A binder for this site on NADPH-dependent 7-cyano-7-deazaguanine reductase has to cover greasy and charged groups at once. Aromatic rings, leucines, a proline and a methionine lie among glutamate, lysine and arginine side chains, spread over strands, helices and loops. Shielding the nonpolar groups from water is favorable, but burying a charge without a partner is costly.

The target sequence: MTLHENLKSLGSGTTGYRYARPDATLLEAFPSPFAQPDLNPAGAVGTLHIECPEFTCLCPMTGQPDFARIVIDYQPDTLCVESKSLKLYLGSFRMHGEFHEASVNRICNDLVRLISPLWLTVRGEFTPRGGIPFWPTAEYRRP

The starting design, a helical minibinder of 92 residues: HNFFKNMSVDEAAELIIDTLKDLIEELGDDYDDYEFKDVKAFARERYPDISENGLEYLTLFLLTAAIGYLIEGKDYEEIRKIIAEIRKELGI

This is the structural model for those sequences.
Amino acid sequence: MTLHENLKSLGSGTTGYRYARPDATLLEAFPSPFAQPDLNPAGAVGTLHIECPEFTCLCPMTGQPDFARIVIDYQPDTLCVESKSLKLYLGSFRMHGEFHEASVNRICNDLVRLISPLWLTVRGEFTPRGGIPFWPTAEYRRP
Amino acid sequence: HNFFKNMSVDEAAELIIDTLKDLIEELGDDYDDYEFKDVKAFARERYPDISENGLEYLTLFLLTAAIGYLIEGKDYEEIRKIIAEIRKELGI
């Protein structure tokens, strides 16, 4: 039995909240104002920078809470991610025990599926447990 | 050692709700201003004898309670139930 299988069941649950596993159904999108000519007559290229400095999840090895600042940068095509829904989505990781690289990759893939951006990056700035910063990054660019 | 070990379910939930009220007085009611380092520092100052293990779980619970109250608009009774359920699932 892998560590992922053990931790996958750890937050499985009876809670009314979706803290047991990441829940991409919490994410919402809205039409990008940059893609609407009456809102963007000059044709500005829009990019967004979003930080979630309160991210928590569980260590897959020990079950202890891990903490990170999640940094998301993207250029929207037609859709932007709604910020309140993004906070709730990132909060759904709290009881999830997964390697940090995999969590960052999951966030990237879930956002790409939601908004189909021209490009998007996700960086996880995890608190070091051994004094070495551990900052995995996932990058997506539309072909 | 488990900071929550000798607390009943209700005692732990009450401690977390009471701590949340003080946290909101300190950091404000705009969840977008919340950082885990500030919540952790607040919790350590309030409970100076807490173990690092307990502090990490308390920080997690406080952030869960804060998003529930400030973003989702849940009342304290709903939050109490959520904390109790999560504590049960974590076994702490």

A script chose the mutations and applied them to the baseline, meaning the best design up to that point. Every structure and outcome here reflects a prediction model's view of the interface, and none was measured in a lab.

## Trial 1: Tyr57Leu and Glu72Asp

According to the prediction, the variant with Tyr57Leu and Glu72Asp bound far worse than the starting baseline. Both positions lie in the binder's third helix. Tyr57 had hydrogen-bonded to the backbone of target Gly63 and rested against Gln64 and Pro65, while Glu72 had touched target Tyr17 and Leu88. Leucine cannot make that hydrogen bond, but the variant could not be placed reliably, and this pair alone did not show which mutation was responsible.

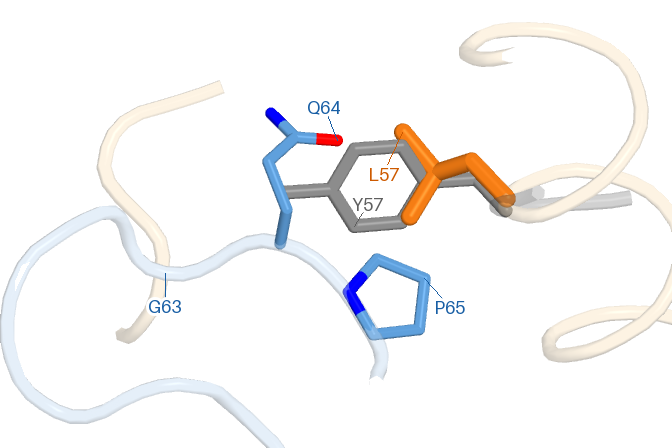
Tyr57Leu, with the old side chain in gray, the new one in orange, and target Gly63, Gln64 and Pro65 in blue. Throughout, dashed lines are the polar contacts of just the one model drawn; a bond that most other predictions lack is treated as absent in the text.

## Trial 2: Thr64Val

In silico, the Thr64Val variant's affinity declined sharply from the baseline. Thr64, in the third helix, had only grazed target Arg94, yet the variant had no dependable binding position. Valine is nearly the same shape as threonine, with a methyl in place of the hydroxyl, so that polar group may have mattered. The contacts did not reveal how.

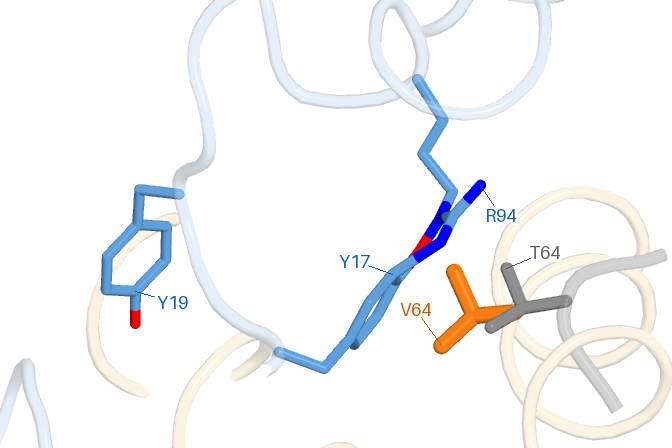
Thr64Val with target Tyr17, Tyr19 and Arg94.

## Trial 3: Thr64Val and Glu72Asp

Together, Thr64Val and Glu72Asp likely made a much looser binder than the baseline. The placement was too uncertain to say what became of Glu72's contacts with target Tyr17 and Leu88. Because Thr64Val had been so damaging alone, the result said little about the aspartate.

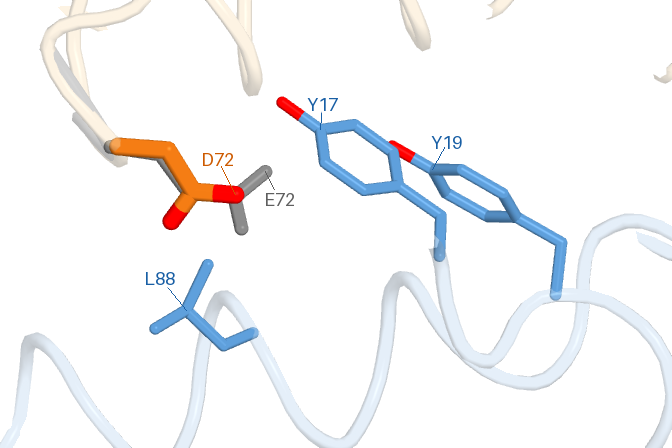
Glu72Asp near target Tyr17, Tyr19 and Leu88, with the variant laid onto the earlier design's pose.

## Trial 4: Lys37Ser and Glu72Asp

The computed binding call for Lys37Ser with Glu72Asp was a gain, and both entered the baseline. In the second helix, Lys37 had lacked a steady partner, whereas Ser37 hydrogen-bonded to target Glu54 through both backbone and side chain. Asp72, one carbon shorter than glutamate, traded contacts with target Tyr17 and Leu88 for a hydrogen bond to Tyr19.

The binder also shifted. Its loop residues Tyr31 and Asp32 gained backbone hydrogen bonds to target Lys87, while its Glu35 and Phe36 let go of target Pro53. Short polar side chains plausibly suited this new seating, though neither mutation could take the credit alone.

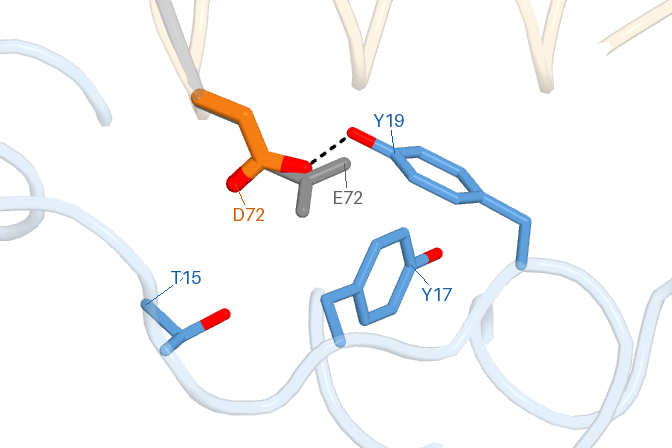
Glu72Asp near target Thr15, Tyr17 and Tyr19, with the old binder laid onto the new pose.

## Trial 5: Glu56Tyr and Ile67Ser

With Glu56Tyr and Ile67Ser introduced into the third helix, predicted affinity fell far below the new baseline. Tyr56 still lay against target Pro65 and Phe67 but, being neutral, lost glutamate's salt bridge to Arg129. Ser67, like the isoleucine, only brushed target Tyr19 and Arg94. The binder moved, and its Tyr57 lost contact with target Gln64 and Pro65. Either the missing charge or the loss of nonpolar bulk could have contributed.

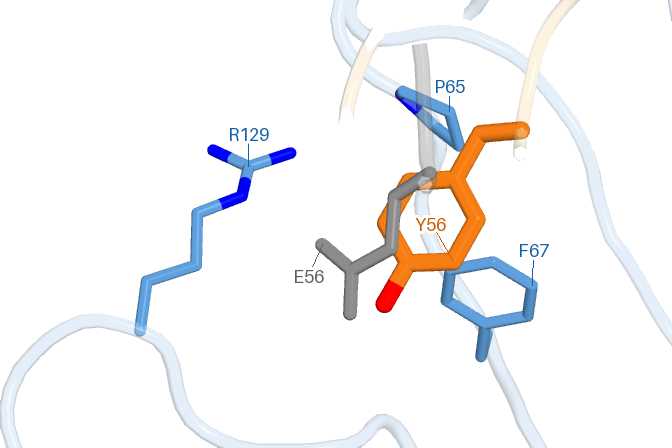
Glu56Tyr with target Pro65, Phe67 and Arg129.

## Trial 6: Ser37Asp and Leu70Tyr

Under Ser37Asp and Leu70Tyr, modelled binding suffered badly compared with the baseline, and no trustworthy complex emerged. Ser37 had hydrogen-bonded to target Glu54, so aspartate would put one negative charge beside another. Repulsion is a reasonable guess, although replacing Leu70, a third-helix residue without a steady target contact, might also have disturbed the binder.

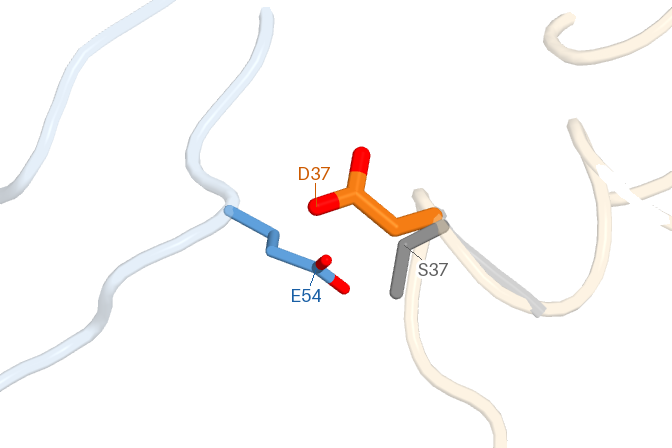
Ser37Asp beside target Glu54, with the variant laid onto the earlier design's pose.

## Trial 7: Asp72Pro

The Asp72Pro variant was predicted to bind far worse than the baseline. Asp72 had hydrogen-bonded to target Tyr19, and with proline the binder's position became uncertain. Proline has neither a polar side chain nor a backbone NH, so it probably removed that bond and may have strained the third helix too.

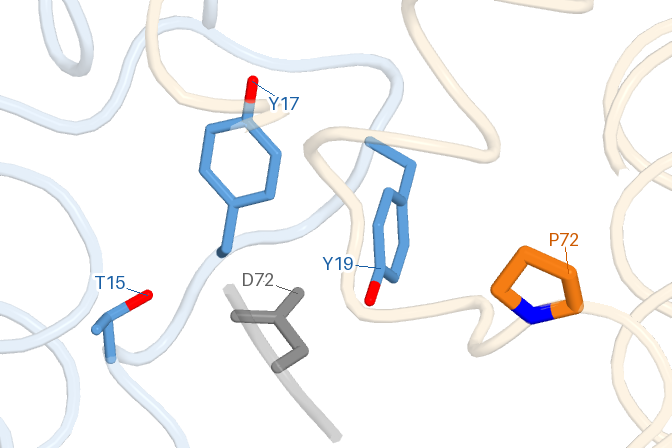
Asp72Pro near target Thr15, Tyr17 and Tyr19, with the variant laid onto the earlier design's pose.

## Trial 8: Gly68Trp

The Gly68Trp variant's computed affinity declined steeply relative to the baseline. Gly68, in the third helix, had scarcely reached target Tyr19. Tryptophan pressed against that ring, but binder Thr64 lost its own contact with it, binder Glu56 left target Pro65, and binder Tyr31 lost its hydrogen bond to target Lys87. The large indole seems to have won a local contact by upsetting the wider fit.

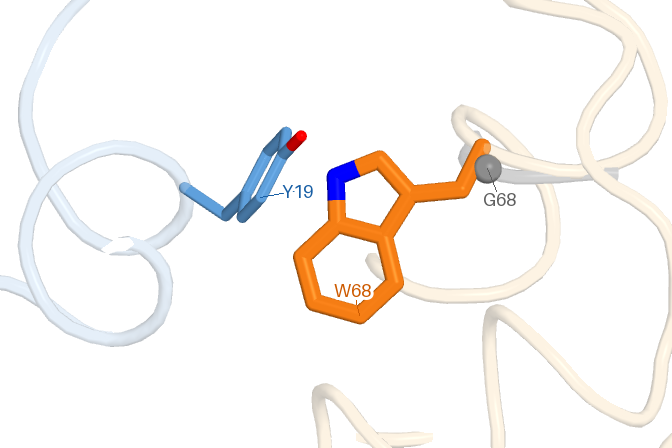
Gly68Trp beside target Tyr19, with the old binder laid onto the new pose.

## Trial 9: Thr64Ala and Ile86Lys

Thr64Ala with Ile86Lys likely left the binder much looser than the baseline. Thr64 had been resting on target Tyr19, and Ile86, in the fourth helix, on target Met95. The variant had no reliable placement. Alanine offers less surface and no hydroxyl, while lysine brings charge to a greasy contact, so either could explain the loss.

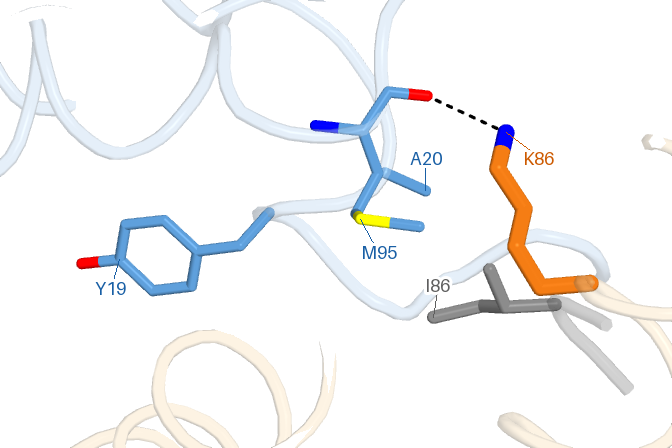
Ile86Lys with target Tyr19, Ala20 and Met95.

## Trial 10: Tyr34Glu and Glu35Trp

The predicted call for Tyr34Glu with Glu35Trp was a large loss against the baseline. In the loop before the second helix, Tyr34 had lightly touched target Lys87, and Glu35 had formed a salt bridge with it despite sitting near target Glu54. Neither replacement kept a steady contact, and the binder sat differently. Moving the acid one position along apparently could not preserve the charge pairing.

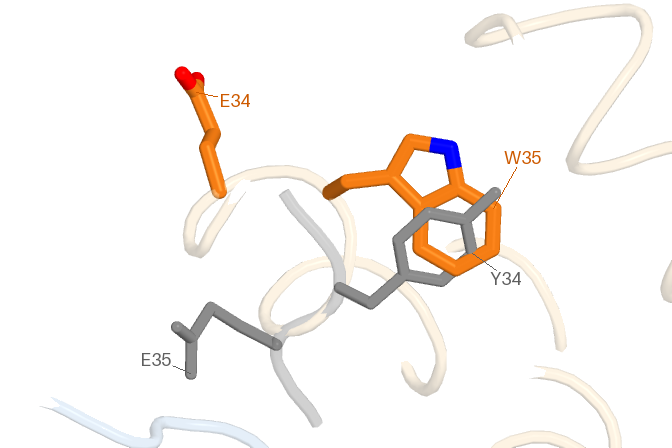
Glu35Trp and Tyr34Glu, with the old binder laid onto the new pose and no target residue close enough to draw.

## Trial 11: Gly68Ala

With Gly68Ala introduced, expected affinity rose, and the mutation joined the baseline. The added methyl turned a glancing touch on target Tyr19 into proper packing, and binder Ile82 gained a contact with target Gly16. Alanine also favors helices more than glycine does. Given the tryptophan result, this space appeared to have room for only a small group.

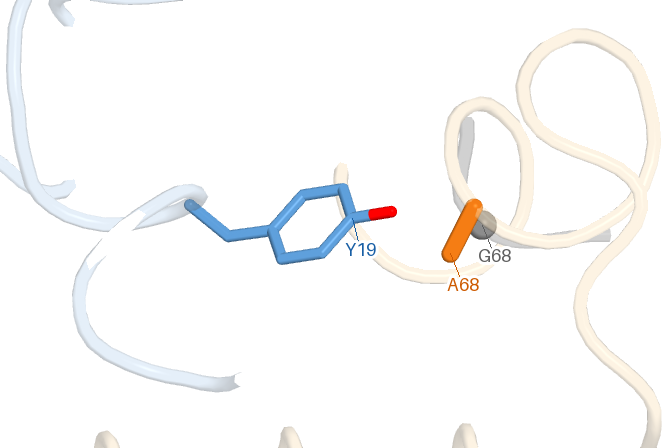
Gly68Ala beside target Tyr19.

## Trial 12: Tyr57Leu

With Tyr57Leu alone, predicted binding suffered heavily relative to the baseline. Leucine kept the contact with target Pro65 but lost the hydrogen bonds to Gln64 and the Gly63 backbone. Farther away, binder Ile82 parted from target Gly16. Nonpolar contact was apparently insufficient here, where tyrosine had supplied both a ring and a polar tip.

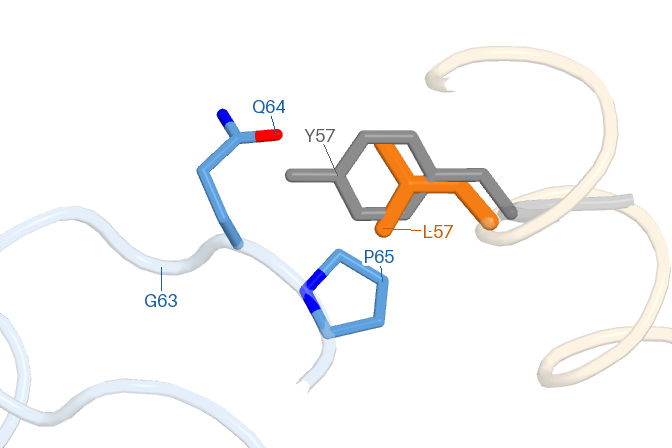
Tyr57Leu with target Gly63, Gln64 and Pro65.

## Trial 13: Ile67Val

According to the prediction, the Ile67Val variant bound better than the baseline, and it was carried forward. Both side chains skimmed target Tyr19 and Arg94 from the third helix, and valine added only a faint touch on Leu88. These contacts did not explain the gain. Perhaps trimming one carbon eased the fit while keeping the position nonpolar.

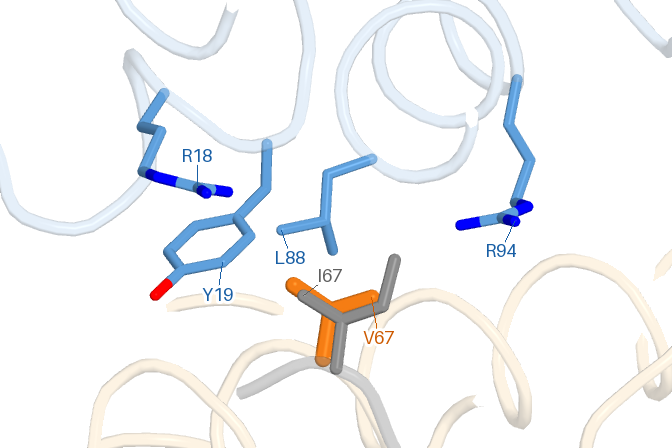
Ile67Val with target Arg18, Tyr19, Leu88 and Arg94.

## Trial 14: Leu60Tyr

In silico, the Leu60Tyr variant's affinity dropped far below the baseline. Leu60, in the third helix, had nestled among target Thr56, Pro65, Arg94 and Met95. Tyrosine kept those neighbors, reached target Cys57 and Leu58, and hydrogen-bonded to the backbones of Cys57 and Asp66. However, binder Tyr57 lost its bond to target Gln64, and binder Tyr31 its packing against target Lys87. The larger ring may have cost more in overall fit than its new contacts repaid.

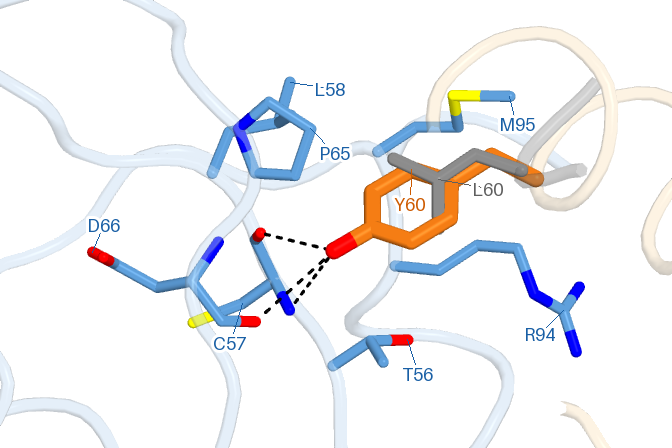
Leu60Tyr among target Thr56, Cys57, Leu58, Pro65, Asp66, Arg94 and Met95.

## Trial 15: Lys74Gln

Lys74Gln likely made the binder neither tighter nor looser, so the baseline kept lysine. This residue, in the loop after the third helix, had only brushed target Tyr19. Glutamine grazed Arg18 as well, and binder Leu90 met target Leu58. The positive charge seemed to matter little at this edge of the interface.

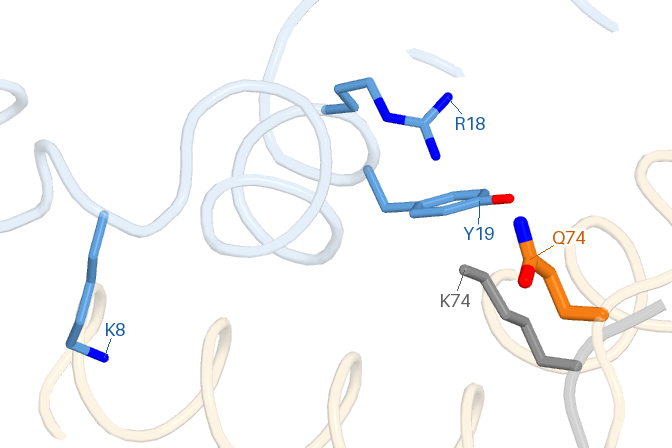
Lys74Gln with target Lys8, Arg18 and Tyr19.

## Trial 16: Leu63Val

The computed call for Leu63Val was a large loss relative to the baseline. Leu63 had leaned from the third helix onto target Arg94, whose side chain offers nonpolar surface as well as charge. The variant could not be positioned with confidence. Valine is shorter and branches next to the backbone, which may have spoiled both its reach and its fit in the helix.

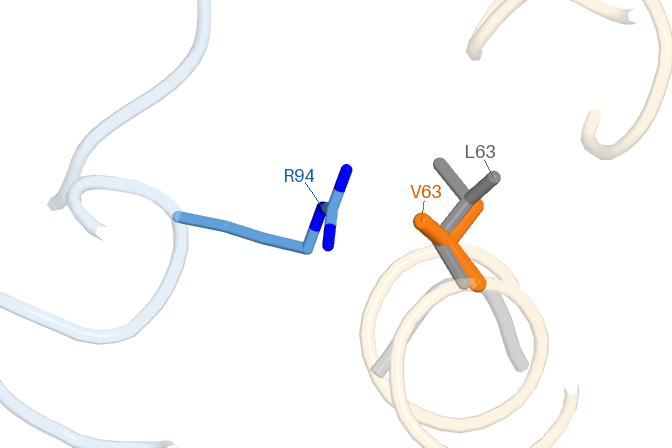
Leu63Val beside target Arg94, with the variant laid onto the earlier design's pose.

## Trial 17: Asn53Asp

With Asn53Asp introduced, modelled affinity held about steady, and the baseline stayed as it was. Asn53, early in the third helix, had hydrogen-bonded to target Gln64. Aspartate made only slight contact, and binder Tyr57 also lost its bond to that glutamine. Bonds to Gln64 thus looked dispensable, suggesting that Tyr57's value lay more in its ring or its bond to target Gly63.

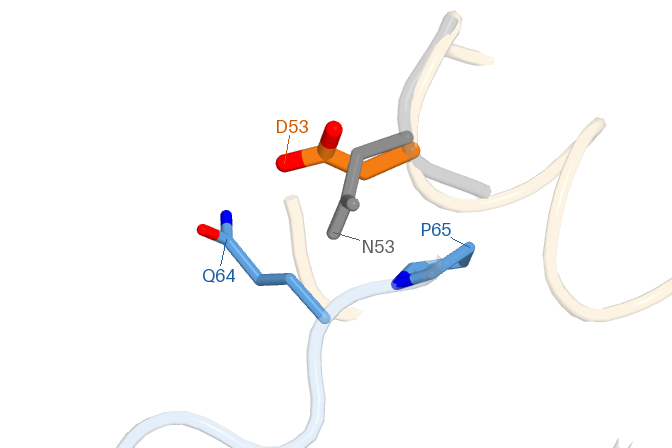
Asn53Asp with target Gln64 and Pro65.

## Trial 18: Leu63Tyr

Under Leu63Tyr, predicted binding suffered greatly against the baseline. Tyrosine still lay on target Arg94, and binder Thr64 gained packing and a hydrogen bond there. But binder Tyr31 lost its own bond to that arginine, while binder Tyr57 and Ile82 lost their links to target Gln64 and Gly16, respectively. With valine also disfavored, leucine's size and shape seemed to be what suited this position.

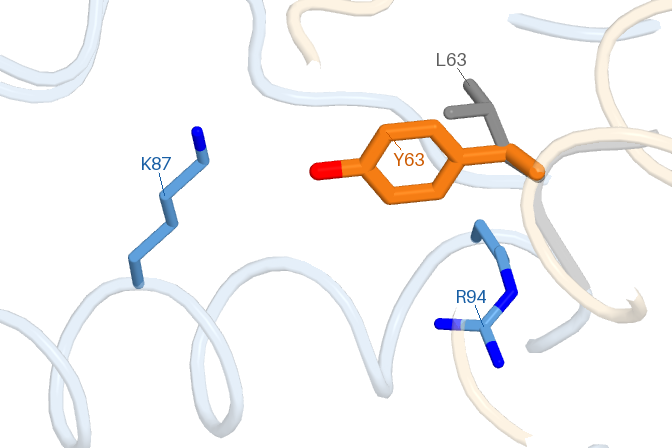
Leu63Tyr with target Lys87 and Arg94.

## The final design

The best design came from trial 13 and carried Lys37Ser, Ile67Val, Gly68Ala and Glu72Asp. It was predicted to bind far better than the start, with a confidently modelled interface.

Its sequence: HNFFKNMSVDEAAELIIDTLKDLIEELGDDYDDYEFSDVKAFARERYPDISENGLEYLTLFLLTAAVAYLIDGKDYEEIRKIIAEIRKELGI

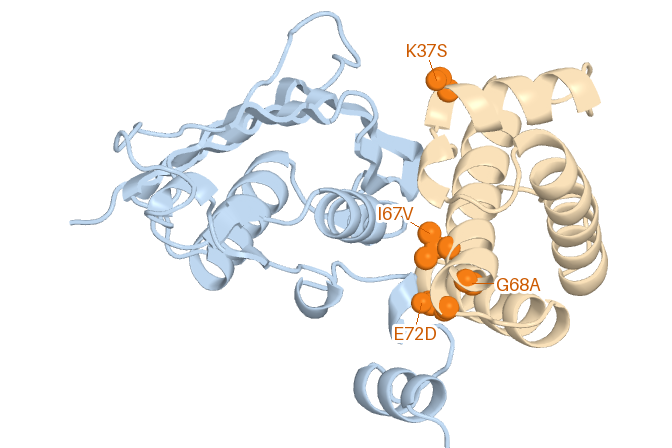
The whole final complex, with the target in pale blue, the binder in pale orange, and side chains that differ from the start as orange spheres.

## What this target wants

The predictions favored closely sized side chains along the binder's third helix: tyrosine at 57 to cover target Pro65 and bond to the Gly63 backbone, and leucines at 60 and 63 against target Arg94 and its surroundings. Around target Tyr19, they favored compact binder residues, namely threonine at 64, valine at 67 and alanine at 68. Binder Ile82 and Ile86 added nonpolar cover on that side.

The favored polar contacts came from binder Ser37 to target Glu54 and binder Asp72 to target Tyr19, although those two mutations were shown to help only as a pair. The binder's loop residues Tyr31, Asp32 and Glu35 supplied hydrogen bonds and negative charges for target Lys84, Lys87 and Arg94.

On the binder, the predictions argued against large aromatics at 60, 63 or 68, leucine at 57, valine at 63 or 64, and proline at 72. Paired mutations gave less certain warnings against an acid at 37, a charge at 86, and removing the acids at 35 or 56. Positions 53 and 74 tolerated the polar swaps tried. Overall, the predictions favored small adjustments in fit over bulky groups that added contacts in one place and broke them in another.